# Replacing residues in a minibinder for a Populus Bet v I/Major latex protein

The target is a Bet v I/Major latex protein domain-containing protein from Populus.

Target sequence: MAKEKHVETKIRDGSKDKFYHFFKCTVYLLTDICPNIVKSIKLIDGTTSWVASPGSHNVIEFKSRCVRGAIIEVKDTVTDVLDSSRTIIYKIDEYRKEDGGIGDITGVKLEVTDDDYARWIVSYNNTNPDEYLDLLKSVNEAVDNYINTHK

Starting minibinder, 72 residues: MKKEELIKEIKKYKSKAEKVKNAKEYKEYAREAFDIFGDAIDLDDKELINEIADIMQGARERLDRLEEKEKQ

Modelled complex:
């Protein structure tokens, strides 16, 4: 039976809708916002819009924090976009650590709550999800800072 | 921001986005674009949210094409 583990970040009051829409519409900005965490994001397999919808297909390369210079590659497919609950559900098609091969992280869900929590819930079997969760938590912090910086 | 002011800001950004020449201009405009996007979200105007999101994506795609040419 698949296991679940989550992280969450309290984002600044009033940020829930902008935080949700960042991931729904403009996730490509991550390489600008936190290049020390996210090396690249690309649309793959015929996906042409960054606006997430069921069937949207991405590959993300994270910089590993455990092995300097190593990449964690995540291929995902959006399965659901639930605007009313600020939720995006992804199937993980491939979770690959450069130094550790393919893992069995199978899904991830973003929930942005009414009281301004950004929660990532990771589904997995045997692969320890802690590095992926740590990366996602750091992404939360970077995005929260970005959406709340004014010039 | 009022809706008519936001529509004007979207038009201004669209004009700038079509002329992006390099990474520096893109980064300056990307922040401005996200602020406009945030204003559309605050109005809860789906049509404007989608419109600015499309323009922002187009600007990023233009930059990606320009940077690909520089590597050749």

All structures and binding effects here come from computation rather than measurement.

1. Binder residue I49, in helix 3, only grazes the target's H21. Is predicted binding tighter or looser after I49E? Result: Much looser. The glutamate makes the same marginal contact, so the contacts do not explain the drop. One possibility is that a charge is poorly accommodated where a hydrophobic side chain used to sit. The starting design remains the incumbent, the best design so far and the base for the next mutant.

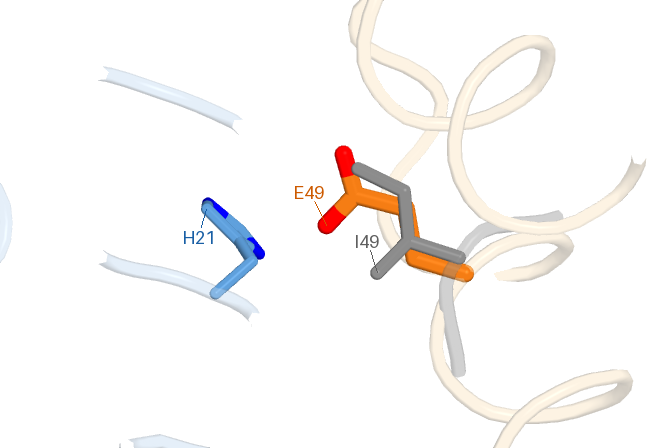
I49E beside target H21, with the old side chain in gray, the new one in orange and the target in blue. Only one of the repeated predictions is pictured each time, with dashes for its possible hydrogen bonds; the text goes by what most predictions agree on, which may be fewer bonds.

2. Y26, in the binder's helix 2, lies at the fringe of target Y28, L29 and D32. Might the Y26W mutant be expected to bind more poorly? Result: Yes, far poorer binding is expected. The tryptophan rests against target Y28 and hydrogen-bonds to D32, while binder R60 loses its hydrogen bond to the Y28 backbone. The larger ring may interfere with the arginine, which reaches for the same patch. The incumbent stays.

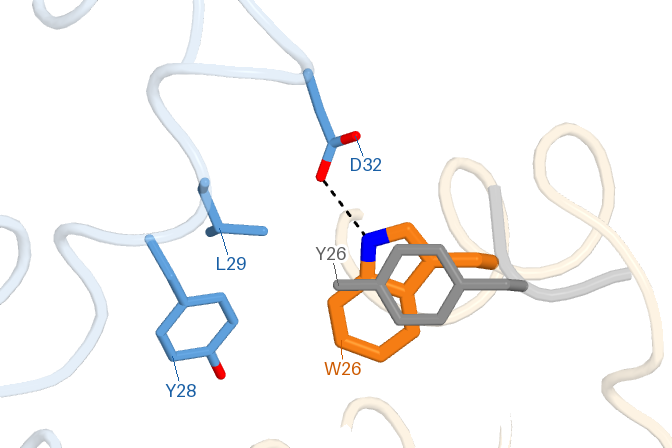
Y26W with target Y28, L29 and D32.

3. Binder I41, also in helix 2, sits against target D17, K18 and H21. Does the I41T mutant lose predicted affinity? Result: Yes, a great deal. Threonine reaches the same residues, though binder Q57 loses contact with target S49. Even charged side chains have nonpolar stems, and a smaller, more polar residue probably covers them less well. Isoleucine is kept.

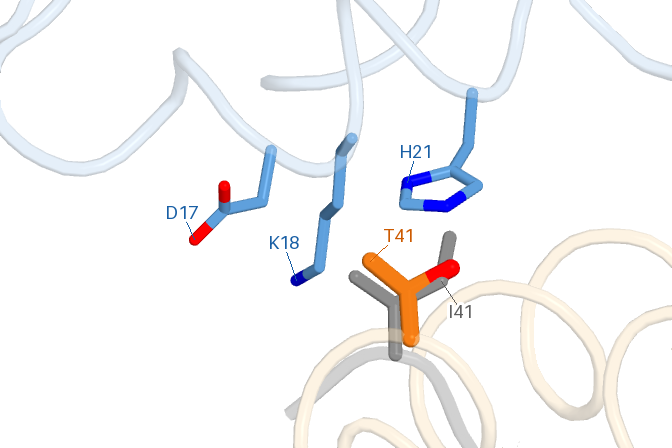
I41T with target D17, K18 and H21.

4. D35, in binder helix 2, has no lasting contact with the target. Is modelled binding tighter or looser after D35I? Result: Tighter. The isoleucine lies against H150 and K151 at the target's C-terminus. Binder R31 shifts from target Y146 to H150, and binder Q57 gains contact with target Y28 while trading a hydrogen bond to the T48 backbone for one to S49. The likely benefit is a nonpolar surface for the target's tail to rest on, which aspartate cannot offer. This mutant becomes the incumbent.

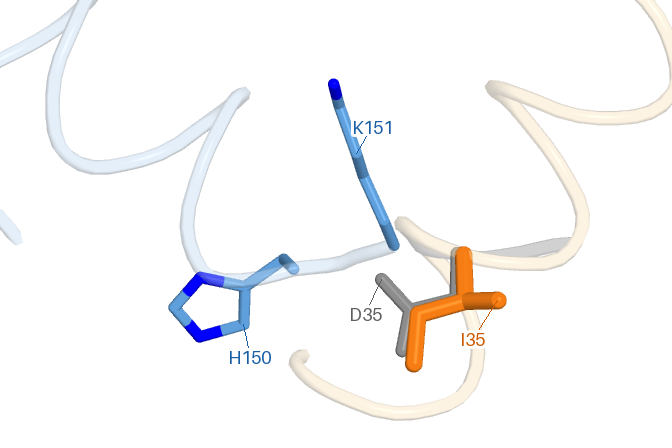
D35I with target H150 and K151.

5. Binder Y13, in helix 1, does not engage the target. Binder R60, in helix 3, leans on target Y28, hydrogen-bonds to its backbone and to T31, and forms a salt bridge with D32. Might Y13K/R60K be expected to bind more poorly? Result: No; it should bind better. K13 stays off the interface, and K60 keeps only the packing against target Y28. The contacts do not account for the gain, and neither replacement can be credited alone. Both join D35I in the new incumbent.

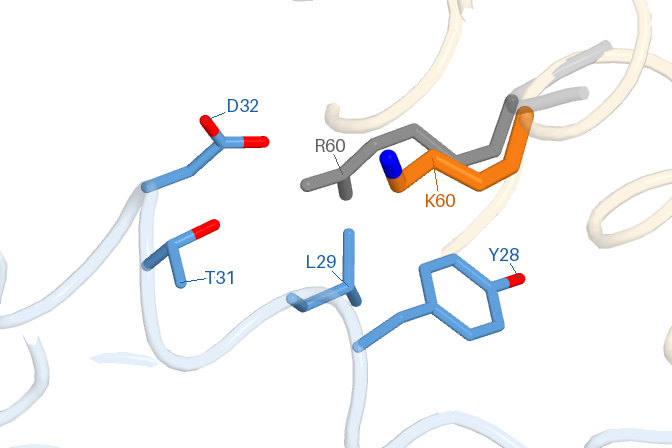
R60K with target Y28, L29, T31 and D32.

6. M56, in binder helix 3, rests on target T26. Is the M56I mutant predicted to lose affinity? Result: Yes, and the loss is large. Isoleucine meets target Y28 instead, and binder Q57 loses its hydrogen bond to target S49. A new salt bridge from binder K46 to target D83 and contact between binder I49 and target H21 do not compensate. Flexible methionine may fit against T26 in a way that shorter, branched isoleucine cannot. M56 stays.

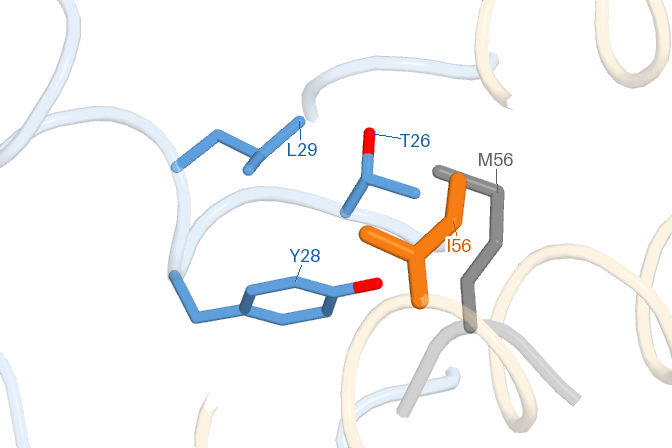
M56I with target T26, Y28 and L29.

7. In the present incumbent, binder Y26 still just brushes target Y28, L29 and D32. Is computed binding tighter or looser after Y26W in this background? Result: Neither, really. Tryptophan contacts target Y28 and L29 and hydrogen-bonds to D32, with nothing lost elsewhere. The penalty seen in mutant 2 may be absent because binder R60 is now lysine, although the backgrounds also differ at positions 13 and 35. The replacement is not adopted.

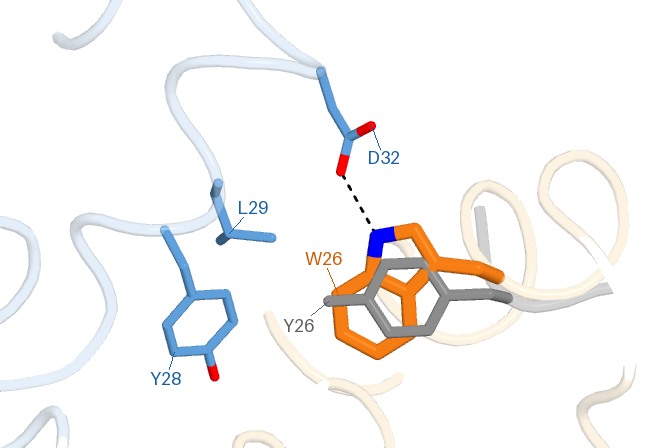
Y26W with target Y28, L29 and D32.

8. Glutamine at binder position 26 would remove the ring that skims target Y28, L29 and D32. Might the Y26Q mutant be expected to bind more poorly? Result: Yes, poorer binding is expected. Q26 finds no stable partner. Binder R31 leaves target H150, and binder Q57 gives up packing against target Y28 for contacts with T48 and S49. An aromatic ring here may help seat the binder even when its direct contact is light. Tyrosine is retained.

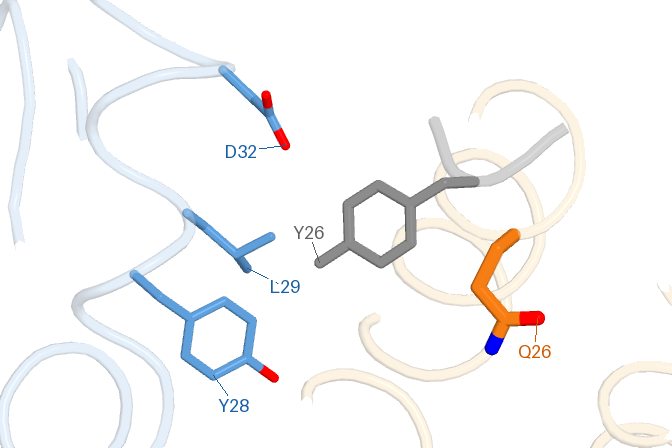
Y26Q with target Y28, L29 and D32.

9. Binder L6, in helix 1, is off the interface, while Y26 has its glancing contact with target Y28, L29 and D32. Does L6V/Y26W lose modelled affinity? Result: No, affinity is about preserved. Tryptophan again meets target Y28 and hydrogen-bonds to D32, and V6 does not engage the target. Since Y26W alone is neutral in this background, the smaller side chain at position 6 appears tolerated too. The incumbent is unchanged.

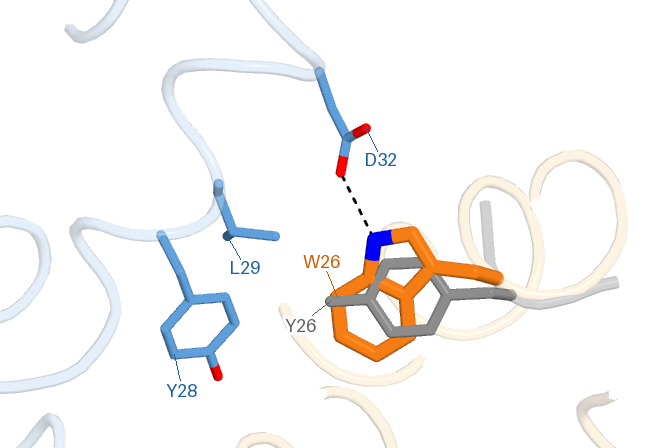
Y26W with target Y28, L29 and D32.

10. K46, in binder helix 3, has no regular partner on the target. Is predicted binding tighter or looser after K46S? Result: Neither, really. Serine has no partner either, which probably explains why removing the long, charged side chain matters so little. The incumbent holds.

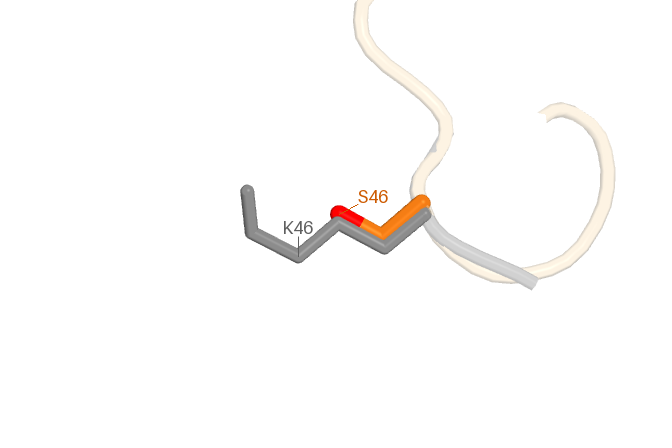
K46S, with no target residue near enough to draw.

11. F34, in binder helix 2, nestles among target F22, L29, Y146 and I147. Might the F34L mutant be expected to bind more poorly? Result: Yes, it should bind less well. Leucine keeps target Y146 and I147 but loses F22 and L29, although binder Y26 now contacts L29. The phenyl ring seems to span this hydrophobic patch, whereas leucine covers only one side. F34 is kept.

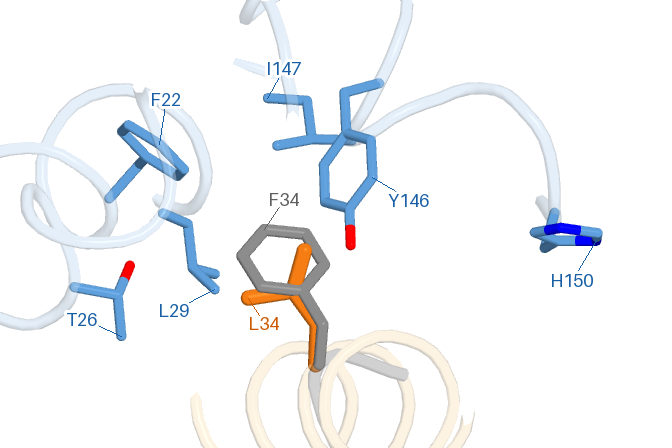
F34L with target F22, T26, L29, Y146, I147 and H150.

12. Binder R31, in helix 2, lies against target H150, and binder Y26 borders target Y28, L29 and D32. Does Y26W/R31P lose predicted affinity? Result: No, it stays about level. Tryptophan makes its familiar contacts with target Y28 and D32, and proline still reaches H150. Proline often disrupts helices, but no net cost shows here, suggesting that the arginine's charge is dispensable. Neither replacement is carried forward.

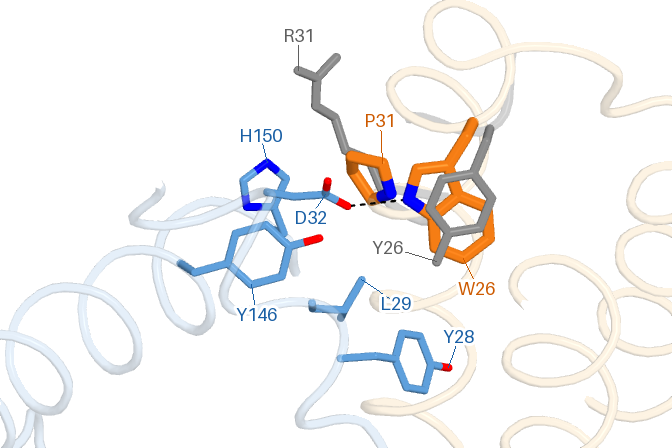
Y26W/R31P with target Y28, L29, D32, Y146 and H150.

13. Binder I41 continues to cover target D17, K18 and H21. Is computed binding tighter or looser after I41L? Result: Looser. Leucine retains K18 and H21 but misses D17. Binder F34, F37 and A53 also lose contact with target L29, T26 and C25, respectively. Leucine matches isoleucine's size and threonine its branching, so this position probably needs both the nonpolar bulk and the shape. The incumbent stands.

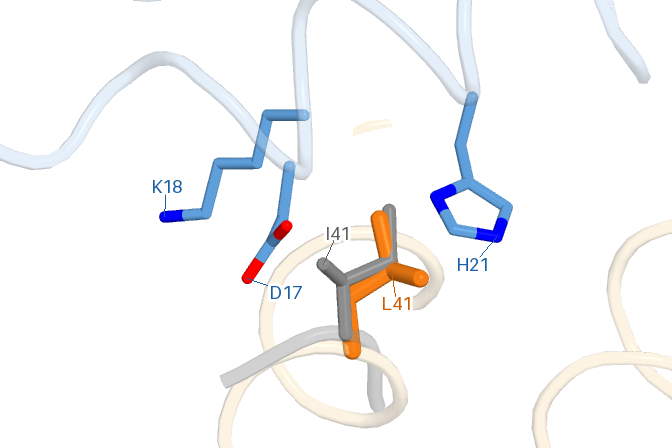
I41L with target D17, K18 and H21.

14. Binder K2 sits in the N-terminal loop with no persistent target contact, while R31 meets target H150. Might K2T/R31P be expected to bind more poorly? Result: No; binding should be similar. T2 stays off the interface, and P31 only skims target Y146 and H150. Apparently neither original side chain contributes much, and the incumbent is retained.

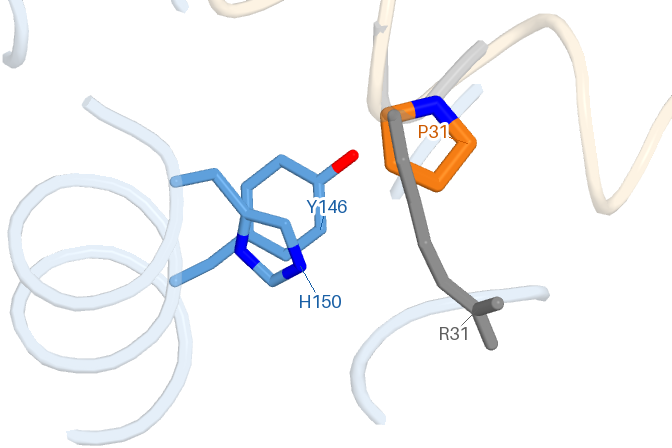
R31P with target Y146 and H150.

15. R31P alone replaces the binder arginine that rests on target H150. Does this mutant lose predicted affinity? Result: No, affinity is preserved. Proline again makes only faint contact with target Y146 and H150. With the replacement isolated, it seems that close contact from position 31 adds little, perhaps because binder I35 also covers H150. With no gain, R31 stays.

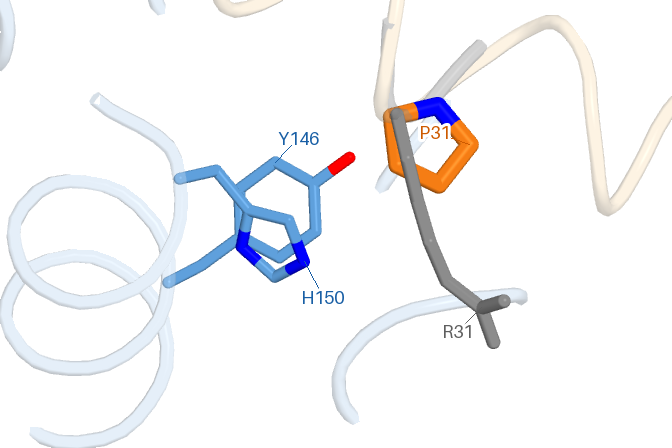
R31P with target Y146 and H150.

16. G38, in binder helix 2, scarcely reaches target K18, and binder R31 contacts target H150. Is modelled binding tighter or looser after R31S/G38W? Result: Much looser. Serine leaves the interface, while tryptophan presses against target K18 and I147 and hydrogen-bonds to the H150 backbone. Binder I49 and Q57 gain contacts, but F34, I35 and M56 lose theirs with target I147, H150 and T26, respectively. A bulky ring in place of glycine may wedge the surfaces apart, though neither replacement is tested alone. Both are dropped.

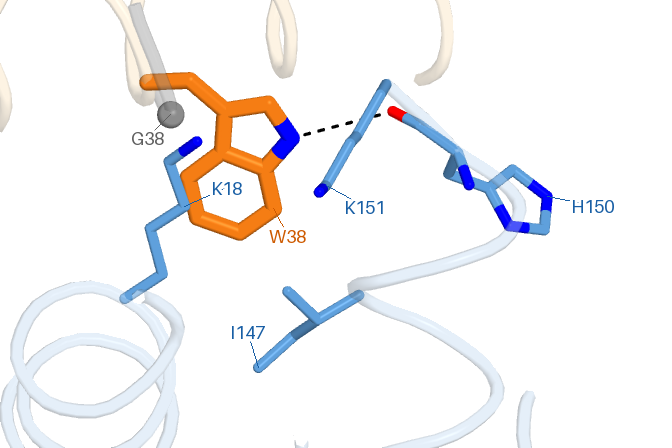
G38W with target K18, I147, H150 and K151.

17. Binder Q57, in helix 3, lies against target Y28 and W50. It hydrogen-bonds to S49 and the W50 backbone, and through its own backbone to Y28. Binder I41 covers target D17, K18 and H21. Does I41L/Q57M lose predicted affinity? Result: Yes, by a wide margin. Methionine merely rests on target S49, without those hydrogen bonds. Leucine again misses target D17, and binder F34 loses target L29. The drop exceeds that of I41L alone, suggesting an added cost from removing glutamine's polar amide. The incumbent remains.

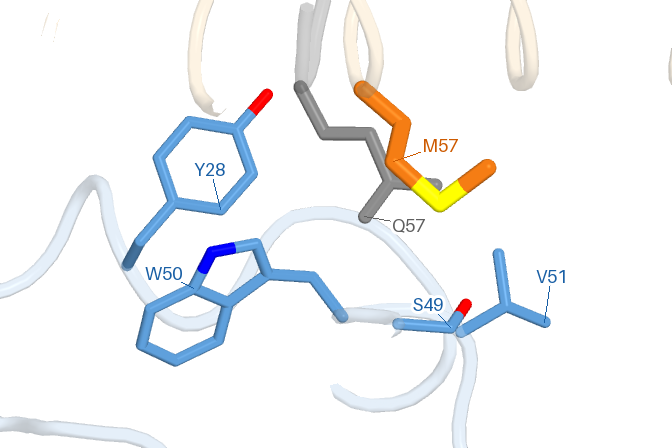
Q57M with target Y28, S49, W50 and V51.

18. K12, in binder helix 1, makes no sustained contact with the target. Might the K12D mutant be expected to bind more poorly? Result: No; binding should be much the same. Aspartate also stays clear of the target, so the charge reversal is probably too remote to matter. It is not adopted.

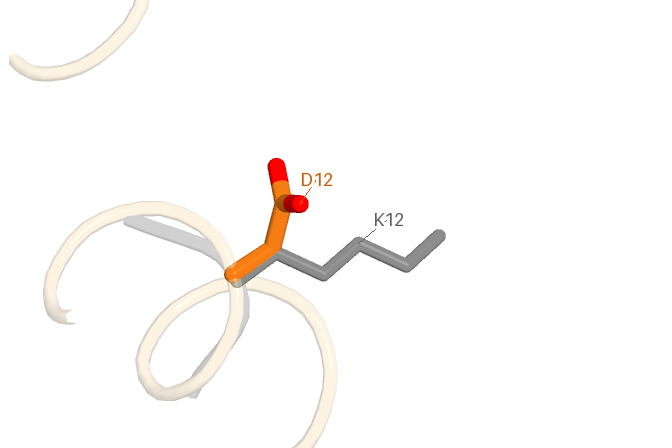
K12D, with no target residue near enough to draw.

The best design overall is mutant 5, which carries Y13K/D35I/R60K and is predicted to bind better than the start, with a confidently modelled interface.

Final sequence: MKKEELIKEIKKKKSKAEKVKNAKEYKEYAREAFIIFGDAIDLDDKELINEIADIMQGAKERLDRLEEKEKQ

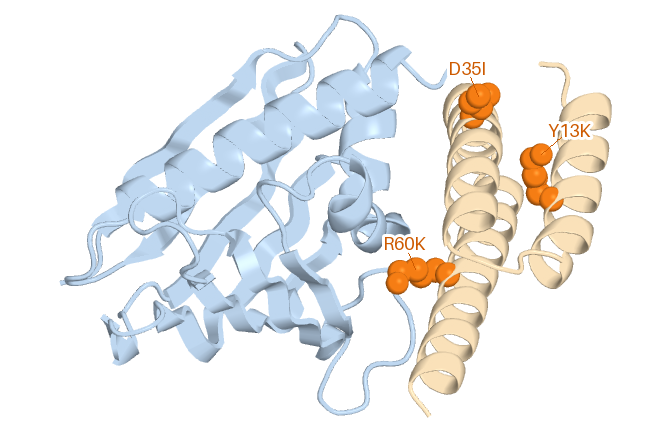
The final complex, with the target in pale blue, the binder in pale orange and the side chains of Y13K/D35I/R60K as orange spheres.

For this target, the predictions favor a closely fitted hydrophobic face on binder helix 2. That means phenylalanine at 34 to span target F22, L29, Y146 and I147, isoleucine at 35 for target H150 and K151, and isoleucine at 41 for target D17, K18 and H21. An aromatic residue is preferred at 26, although tryptophan's effect depends on the background. Binder F37 lies across target H21, C25 and T26, and binder D42 forms a salt bridge with target K18, but alternatives to these are untested.

On helix 3, the predictions favor flexible methionine at 56 against target T26 and, probably, hydrogen-bonding glutamine at 57 beside the target loop holding S49 and W50. Lysine at 60 is favored together with lysine at 13, so a salt bridge to target D32 appears unnecessary.

They argue against glutamate at binder position 49, glutamine at 26, leucine at 34, threonine or leucine at 41, isoleucine at 56, and the pairs R31S/G38W and I41L/Q57M. The replacements tried at 2, 6, 12 and 46, like proline at 31, make little predicted difference. Above all, the predictions favor keeping the fit of F34, I41 and M56, where even conservative replacements are costly.